# Binding a Hydrophobic Sheet and an Open Strand Edge on a NUDIX Hydrolase

A β-sheet surface poses two chemical problems for a binder: nonpolar side chains must be covered without stranding polar groups, and exposed backbone needs precisely aligned hydrogen-bond partners. This site on the NUDIX hydrolase of *Streptococcus suis* presented both to a 92-residue minibinder. All structures and binding effects described here were computed, and none was measured.

Target sequence: MDFRTRVDNQIFGVRATALIIKDGKIFLTKDSKGRYYTIGGAVEVNEVAADAVVREVKEELGIDSRVNQLAFVVENQFTHEGIDFHNIEFHFIVNPIGEIPEKMIEDNLK

Starting binder: MIDKLQIFWLDLKKRKKKKYYLAFIVYILYQSFSNGVKKKEKIKLEAELEKDKKTGKPRFRITFKSPSSTMRNRFYSVDEEVLKEAAKEFKE

The predicted pose of the binder on its target:
Amino acid sequence: MDFRTRVDNQIFGVRATALIIKDGKIFLTKDSKGRYYTIGGAVEVNEVAADAVVREVKEELGIDSRVNQLAFVVENQFTHEGIDFHNIEFHFIVNPIGEIPEKMIEDNLK
Amino acid sequence: MIDKLQIFWLDLKKRKKKKYYLAFIVYILYQSFSNGVKKKEKIKLEAELEKDKKTGKPRFRITFKSPSSTMRNRFYSVDEEVLKEAAKEFKE
């Protein structure tokens, strides 16, 4: 269960993302519309954010990893369809343990 | 759709520089905001280096505004130089 709650028209949530760097490159995911995102997701209830990011890396890449350090916390507030979102996002620098599959497509964002 | 079918590498010319990670996260946040606003709405960016009134610690705020929506993003880091550089970079 995600660490998220709703009070009236407000939704509060916590997310954790992984900044994984290898050979001068950063890992991303790409949605069906070609948009790029960092690896990550919602922190669960009773879950430490650093553990959440390790879990998300395992789910998405199938590898174990460890948090190197916290790069940023981003506090995000926006309104969508009359709902006020207020999110806390942890952005960790994460080191993979083991090999990352090299069968990945690389795009330039320029 | 929950598909994370593809994993991609993005080339970072200056490895281990937190300012480039910050700039990338700003791009991701902008992309998310842009996708949620109505087509053809103009988006304004406002950037500021804020100072916490209790601790004096800096934080970088970047706000995306359109006629219909506003998204406020505050970056906190123990590396205060990165936040100061971001404020300069995005004030243009």

In the starting model, binder helix 1 made backbone hydrogen bonds along target residues Gly24 to Lys30. Helix 2 covered a hydrophobic patch including target Leu19, Leu28 and Phe72, while strand 3 paired with target Val73, Glu75 and Gln77. Each variant was made from, and compared with, the current lead, initially the starting binder. Residues belong to the binder unless identified as the target's.

## 1. p.Ile7Lys

The helix 1 substitution p.Ile7Lys was predicted to improve binding. Isoleucine had rested against target Phe27 and Leu61, whereas lysine found no lasting partner. The binder shifted, and Gln6 and Phe8 lost their backbone bonds to the target. These losses did not explain the gain, but the variant became the current lead.

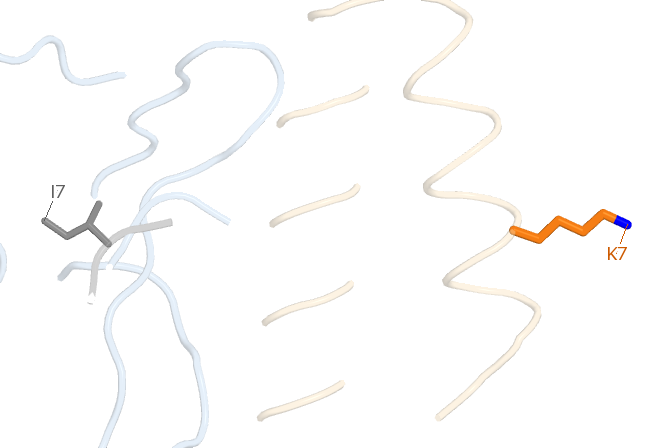
The p.Ile7Lys site, with the old binder superimposed on the new pose, the old side chain gray and the new orange; target residues, blue in close-ups, are too distant to appear here. In every panel, a dashed line is a polar contact in that particular model; the description keeps to bonds found in a majority of the models.

## 2. p.Leu29Tyr, p.Ser69Glu and p.Met71Ile

With p.Leu29Tyr, p.Ser69Glu and p.Met71Ile, the design was predicted to bind far worse. It could not be placed reliably, so its new contacts were unknown. Previously, Met71 had lain against target Phe78, Leu29 had grazed target Val74, Asn76 and Glu89, and Ser69 had just reached target Thr79. No single cause could be identified.

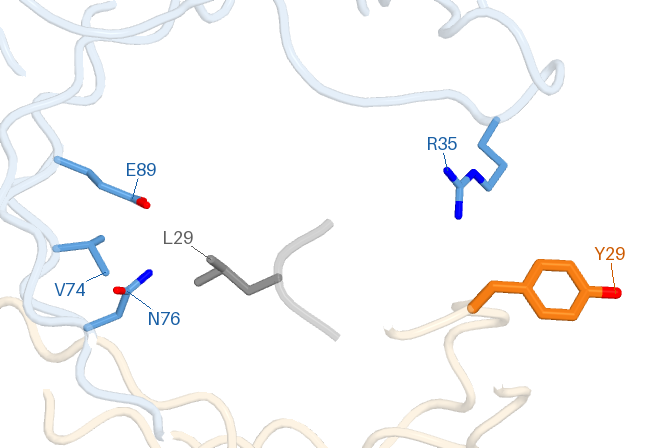
The p.Leu29Tyr site, with the variant superimposed on the earlier pose, beside target Arg35, Val74, Asn76 and Glu89.

## 3. p.Arg72Gln and p.Leu83Phe

The modelled interface deteriorated with p.Arg72Gln and p.Leu83Phe. Gln72 preserved the backbone bond to target Gln77, but Phe83 in helix 3 lost leucine's contact with target Phe72. The larger ring may have fitted poorly, although removing arginine's charge could also have mattered.

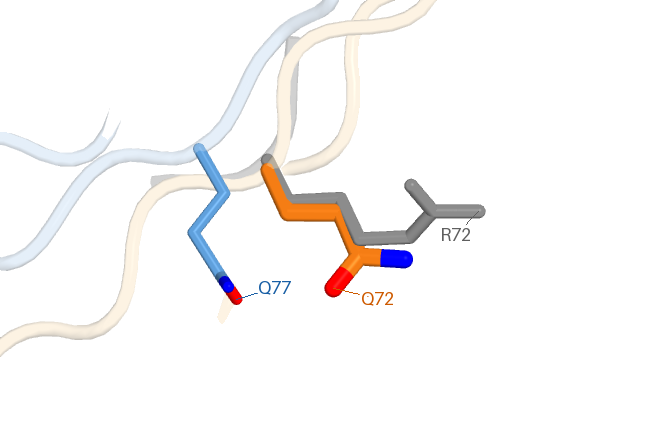
Substitution p.Arg72Gln beside target Gln77.

## 4. p.Leu22Thr, p.Ile28Val and p.Phe75Leu

The variant combining p.Leu22Thr, p.Ile28Val and p.Phe75Leu was predicted to bind much more weakly. Thr22 only brushed target Phe72, which leucine had packed against. Val28 still met target Thr38, and Leu75 still met target Phe72 and Val74. Every replacement was smaller, so thinner hydrophobic coverage plausibly outweighed contacts gained elsewhere.

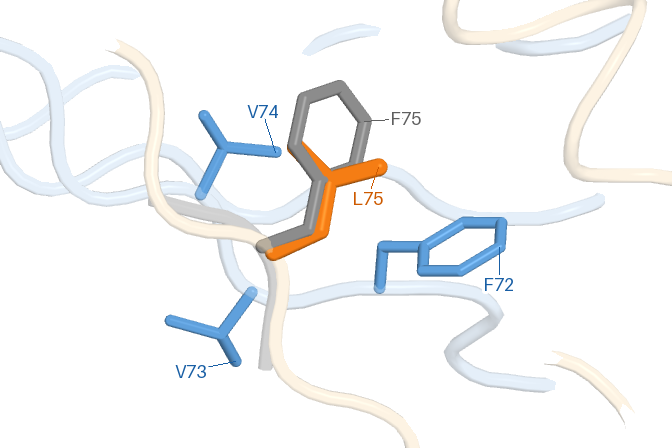
Substitution p.Phe75Leu with target Phe72, Val73 and Val74.

## 5. p.Ile28Glu and p.Ser77Trp

Together, p.Ile28Glu and p.Ser77Trp were predicted to impair binding severely. In a shifted pose, Glu28 replaced packing against target Thr38 with a hydrogen bond and leaned on target Tyr37. Trp77 made less contact with target Phe72 than serine had, and Val82 lost that ring. A carboxylate near nonpolar surface or excess bulk in the loop could each have been costly.

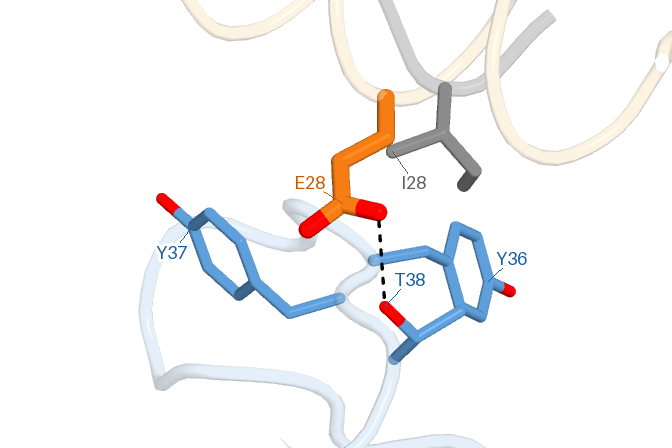
Substitution p.Ile28Glu near target Tyr36, Tyr37 and Thr38.

## 6. p.Arg74Tyr and p.Phe75Val

The strand 3 variant carrying p.Arg74Tyr and p.Phe75Val was predicted to bind worse. Tyr74 kept the backbone pairing with target Glu75 and packed against it, but lacked arginine's hydrogen bond to target Gln77. Tyr76 also lost its bond to target Glu75. Val75 still reached target Phe72 and Val74, presumably covering them less fully.

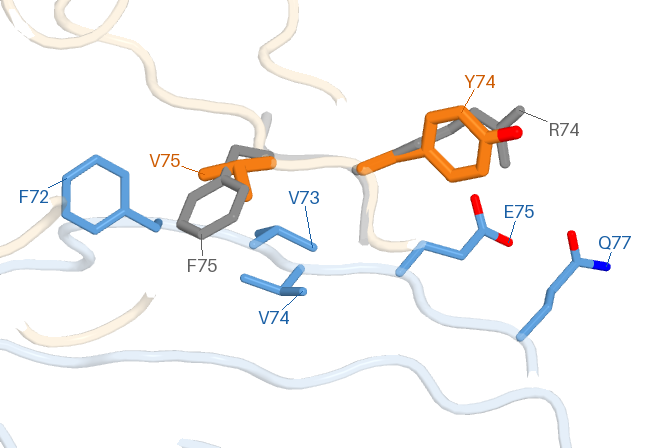
Substitutions p.Arg74Tyr and p.Phe75Val opposite target Phe72, Val74, Glu75 and Gln77.

## 7. p.Phe8Tyr and p.Lys18Leu

With p.Phe8Tyr and p.Lys18Leu, the design was predicted to bind more tightly. Neither aromatic residue at position 8 engaged the target consistently. Leu18 in helix 2, unlike lysine, settled against target Ala71 and Phe72. This nonpolar match offered a plausible explanation, though it was not tested alone. Both substitutions were carried forward.

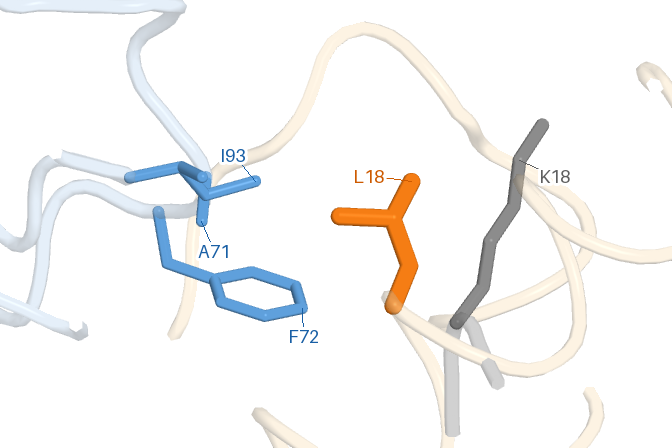
Substitution p.Lys18Leu near target Ala71, Phe72 and Ile93.

## 8. p.Asp11Glu, p.Ser69His and p.Arg74Lys

After p.Asp11Glu, p.Ser69His and p.Arg74Lys, the modelled interface improved. Position 11 remained without a steady partner, and His69 only skimmed target Thr79 and His80. Lys74 retained the backbone bond to target Glu75 but lost the bond to target Gln77, which therefore appeared dispensable. Elsewhere, Trp9 gained contacts with target Ile21, Gly24 and Lys25, while Leu18 left target Ala71 and Phe72. The tryptophan's packing may have helped, but no substitution could be credited individually. All three entered the current lead.

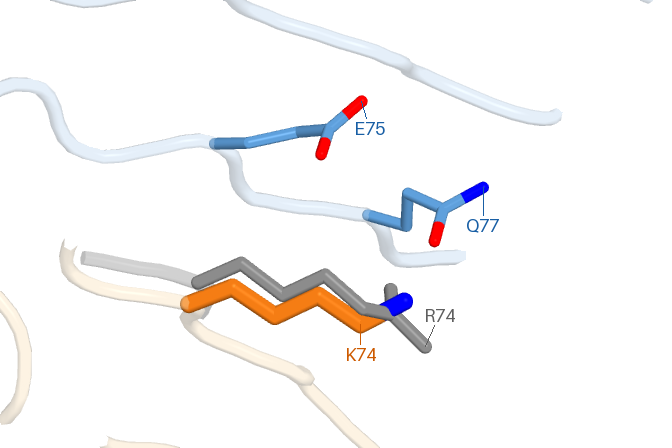
Substitution p.Arg74Lys beside target Glu75 and Gln77.

## 9. p.Leu10Val

On its own, p.Leu10Val was predicted to impair binding. Neither side chain held a target contact, yet Trp9 withdrew from target Ile21, Gly24 and Lys25 as Leu18 returned to target Ala71 and Phe72. β-Branched valine suits helices less well than leucine and may have disturbed helix 1.

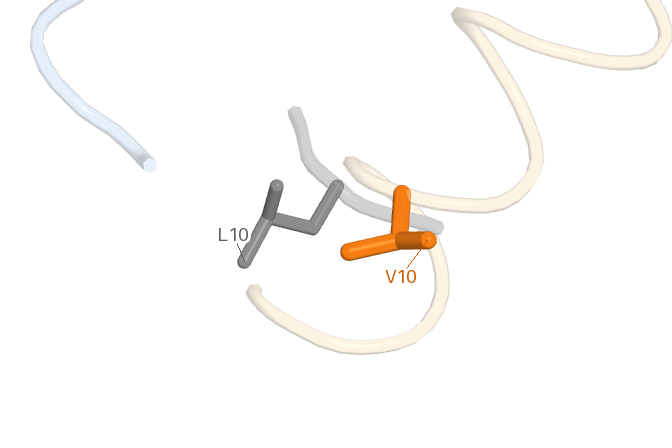
The p.Leu10Val site, with no target residue near enough to show.

## 10. p.Lys4Arg, p.Tyr21Met and p.Leu29Met

The variant with p.Lys4Arg, p.Tyr21Met and p.Leu29Met was predicted to bind far more weakly. Tyr21 had packed against target Leu19, Ala71 and Phe72 and hydrogen-bonded to that leucine's backbone. Methionine, lacking the hydroxyl, lost this bond and lay against target Leu19, Ile21 and Ile93. Trp9 also lost contacts. These losses apparently outweighed Met29's closer approach to target Val74, while position 4 stayed unengaged.

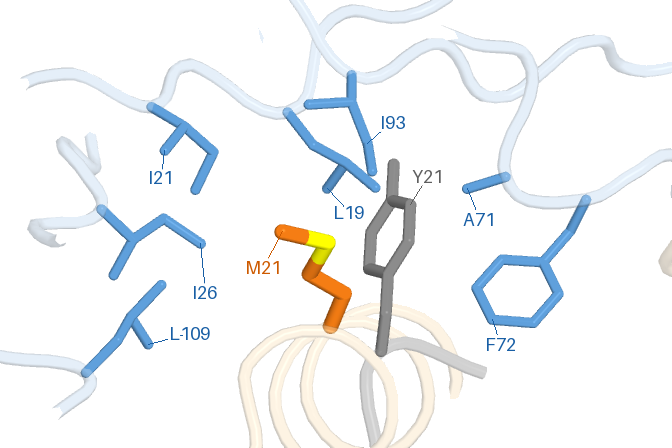
Substitution p.Tyr21Met among target residues including Leu19, Ile21, Ala71, Phe72 and Ile93.

## 11. p.Phe75Val

With p.Phe75Val alone, the modelled interface deteriorated sharply. Valine touched the same target residues, Phe72 and Val74, but probably could not replace the ring's broad surface, and distant Trp9 lost packing. Variants 4 and 6 were consistent with this preference for phenylalanine, although their partner substitutions and earlier lead complicated comparison.

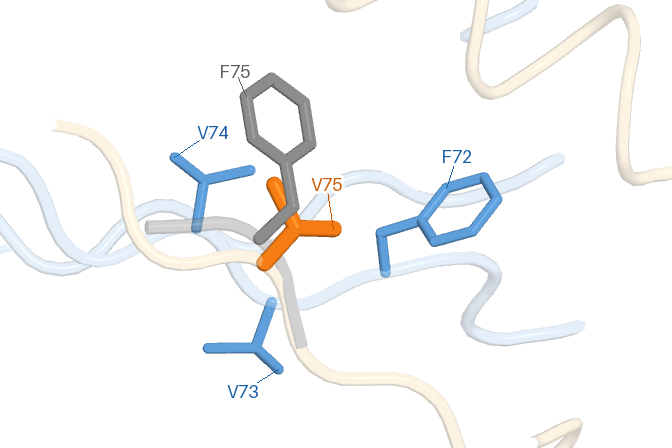
Substitution p.Phe75Val facing target Phe72, Val73 and Val74.

## 12. p.Gly36Ala and p.Met71Lys

Combining p.Gly36Ala with p.Met71Lys was predicted to impair binding greatly. Position 36 had no stable target contact before or after. Lys71 kept methionine's contact with target Phe78 and added target Asn76, while Leu12, Tyr21 and Ile28 each lost packing partners. Charge may have suited this aromatic site poorly, but an indirect effect of alanine remained possible.

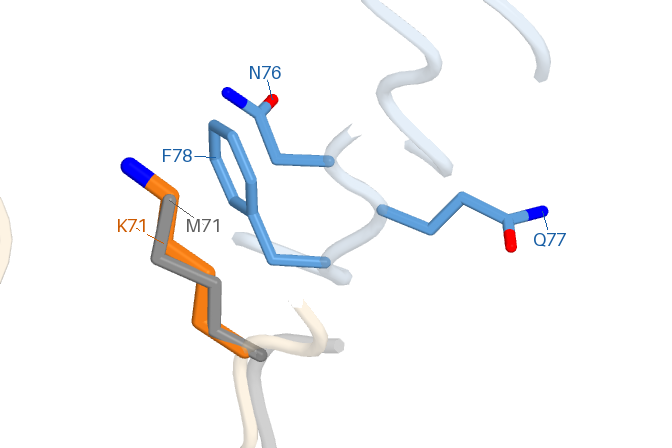
Substitution p.Met71Lys alongside target Asn76, Gln77 and Phe78.

## 13. p.Lys4Arg

The p.Lys4Arg variant was predicted to bind worse. Both residues were cationic and neither held onto the target, so the contacts offered no explanation. This substitution may thus have contributed to the larger decline in variant 10.

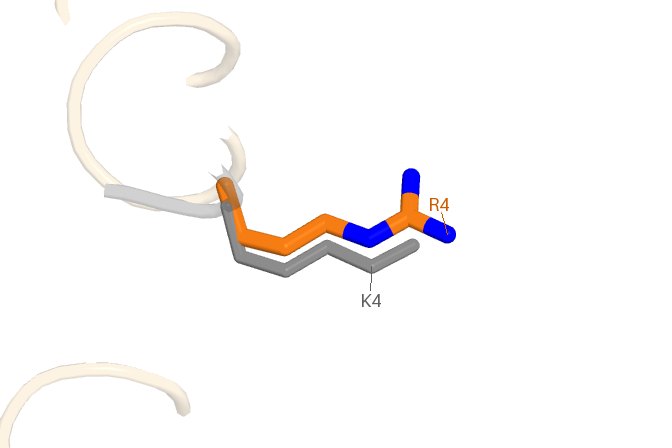
The p.Lys4Arg site, with no target residue within drawing range.

## 14. p.Gln6Ser and p.Phe24Trp

Carrying p.Gln6Ser and p.Phe24Trp, the design was predicted to bind more weakly. The shorter Ser6 lost glutamine's hydrogen bond to the backbone of target Lys110. Trp24 retained contact with target Ile26 and Leu28, but both it and Trp9 lost target Leu109. Either reduced reach at position 6 or added bulk at position 24 could have been responsible.

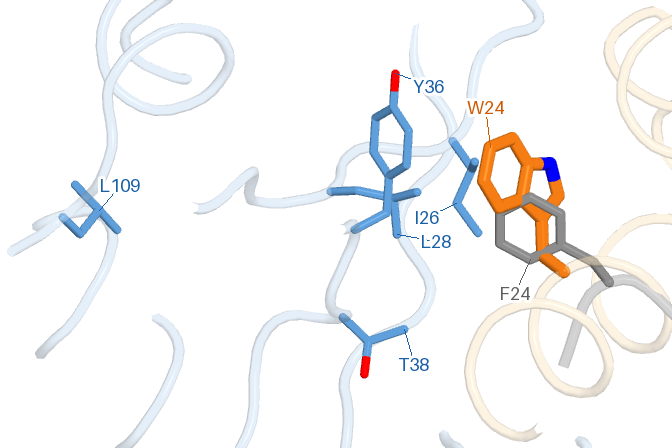
Substitution p.Phe24Trp among target Ile26, Leu28, Tyr36, Thr38 and Leu109.

## 15. p.Gln6Glu, p.Ile43Ala and p.Met71Lys

Under p.Gln6Glu, p.Ile43Ala and p.Met71Lys, the modelled interface deteriorated greatly. The binder moved, and Glu6 exchanged the bond to target Lys110 for a backbone bond with target Lys30 and a salt bridge with target Lys103. Lys71 remained against target Phe78, and loop position 43 stayed out of contact. Trp9 lost packing, suggesting that the new polar bonds came at the expense of hydrophobic fit.

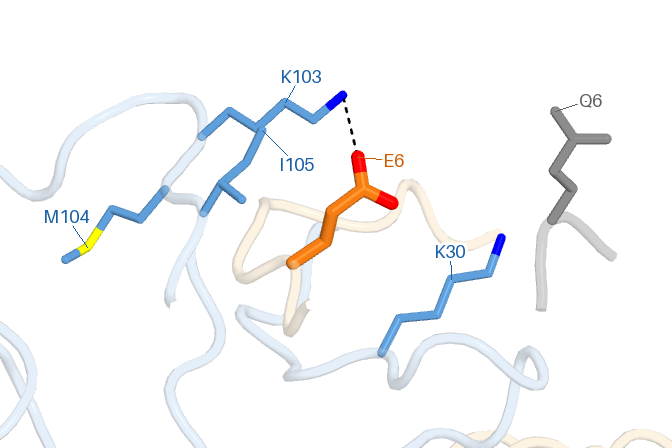
Substitution p.Gln6Glu, with the old binder superimposed on the new pose, near target Lys30, Lys103, Met104 and Ile105.

## 16. p.Asn73Ser

The strand 3 substitution p.Asn73Ser was predicted to impair binding. Asparagine had packed against target Asn76, whereas serine hydrogen-bonded to it. That bond, formed in competition with water, may not have repaid the packing lost here and at Trp9.

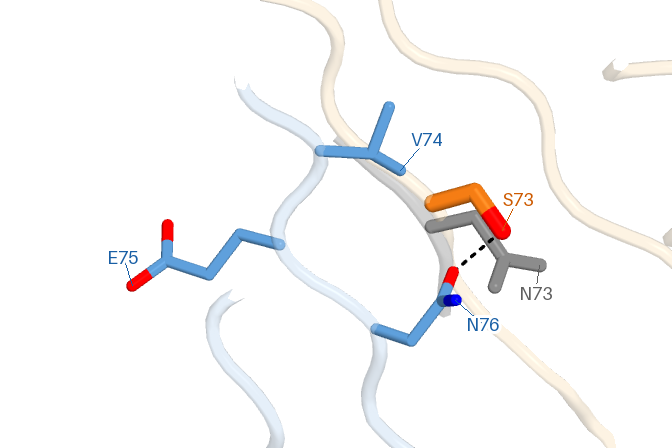
Substitution p.Asn73Ser opposite target Val74, Glu75 and Asn76.

## 17. p.Leu12Tyr and p.Tyr21Ile

The variant pairing p.Leu12Tyr with p.Tyr21Ile was predicted to bind much worse. Tyr12 gave up leucine's contacts with target Leu19 and Ile21. Ile21 in the binder reached target Ile21, Phe72 and Ile93 but could not supply tyrosine's hydrogen bond to target Leu19. As in variant 10, the missing hydroxyl was a plausible but unisolated cause.

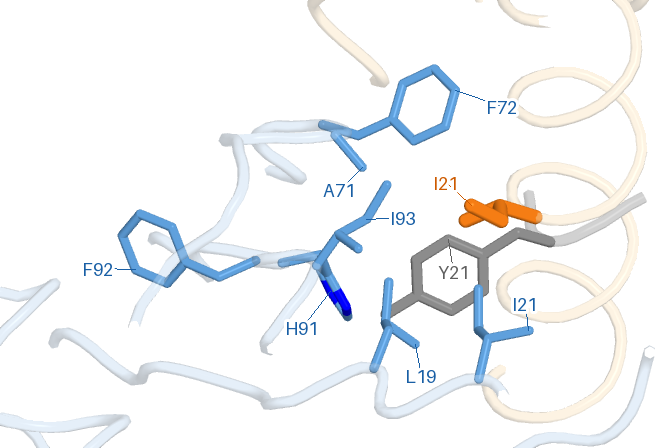
Substitution p.Tyr21Ile among target residues including Leu19, Ile21, Phe72 and Ile93.

## 18. p.Gln6Glu

By itself, p.Gln6Glu was predicted to impair binding severely. The bond to the backbone of target Lys110 disappeared, as did Trp9's contacts with target Ile21, Gly24 and Lys25. Glutamate matches glutamine's size but is charged and lacks its amide donor. Together with variants 14 and 15, this suggested a preference for a long, neutral hydrogen-bond donor.

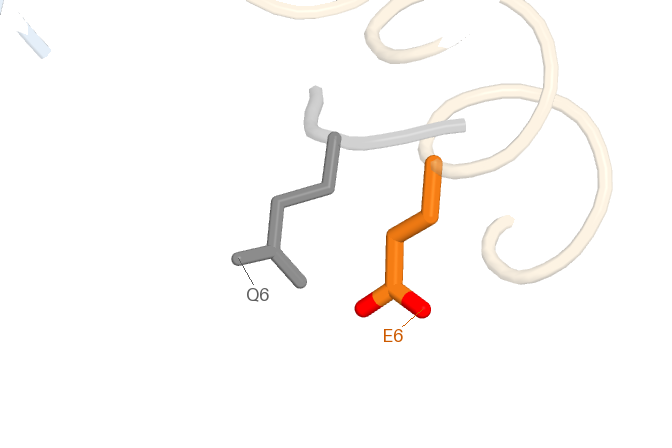
The p.Gln6Glu site, with the old binder superimposed on the new pose and no target residue close enough to appear.

## The resulting design and the target's preferences

Variant 8 was the best overall and was predicted to bind far better than the starting binder. It carried p.Ile7Lys, p.Phe8Tyr, p.Asp11Glu, p.Lys18Leu, p.Ser69His and p.Arg74Lys, and its interface was modelled with confidence.

Final binder: MIDKLQKYWLELKKRKKLKYYLAFIVYILYQSFSNGVKKKEKIKLEAELEKDKKTGKPRFRITFKSPSHTMRNKFYSVDEEVLKEAAKEFKE

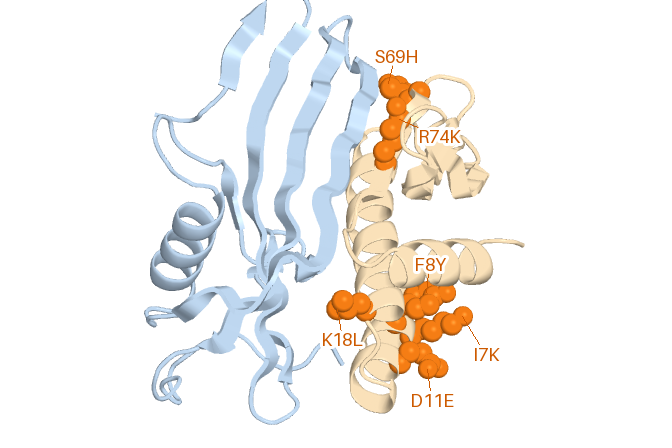
The whole final complex, with the target pale blue, the binder pale orange and side chains that differ from the start as orange spheres.

The predictions favored a binder that extended the target's sheet and covered its hydrophobic face. Positions 72, 74 and 76 supplied backbone pairing with target Gln77, Glu75 and Val73. Along that strand, the clearest preferences were phenylalanine at 75, over target Phe72 and Val74, and asparagine rather than serine at 73. Methionine at 71, against target Phe78, was supported only by combined substitutions.

In the helices, the models favored a neutral amide at 6 and tryptophan at 9 seated against target Ile21, Gly24 and Lys25. Trp9 was never substituted, but its packing receded in many poorer variants. Combined substitutions also pointed to aliphatic residues at 12, 22 and 28, phenylalanine at 24, and tyrosine at 21 for both packing and hydrogen bonding.

The predictions argued against shrinking hydrophobic anchors, placing glutamate at 6 and, less certainly, introducing charge at 28 or 71. Even conservative substitutions at the noncontacting positions 4 and 10 were unfavorable, and a new hydrogen bond or salt bridge did not rescue predicted binding when established packing was lost.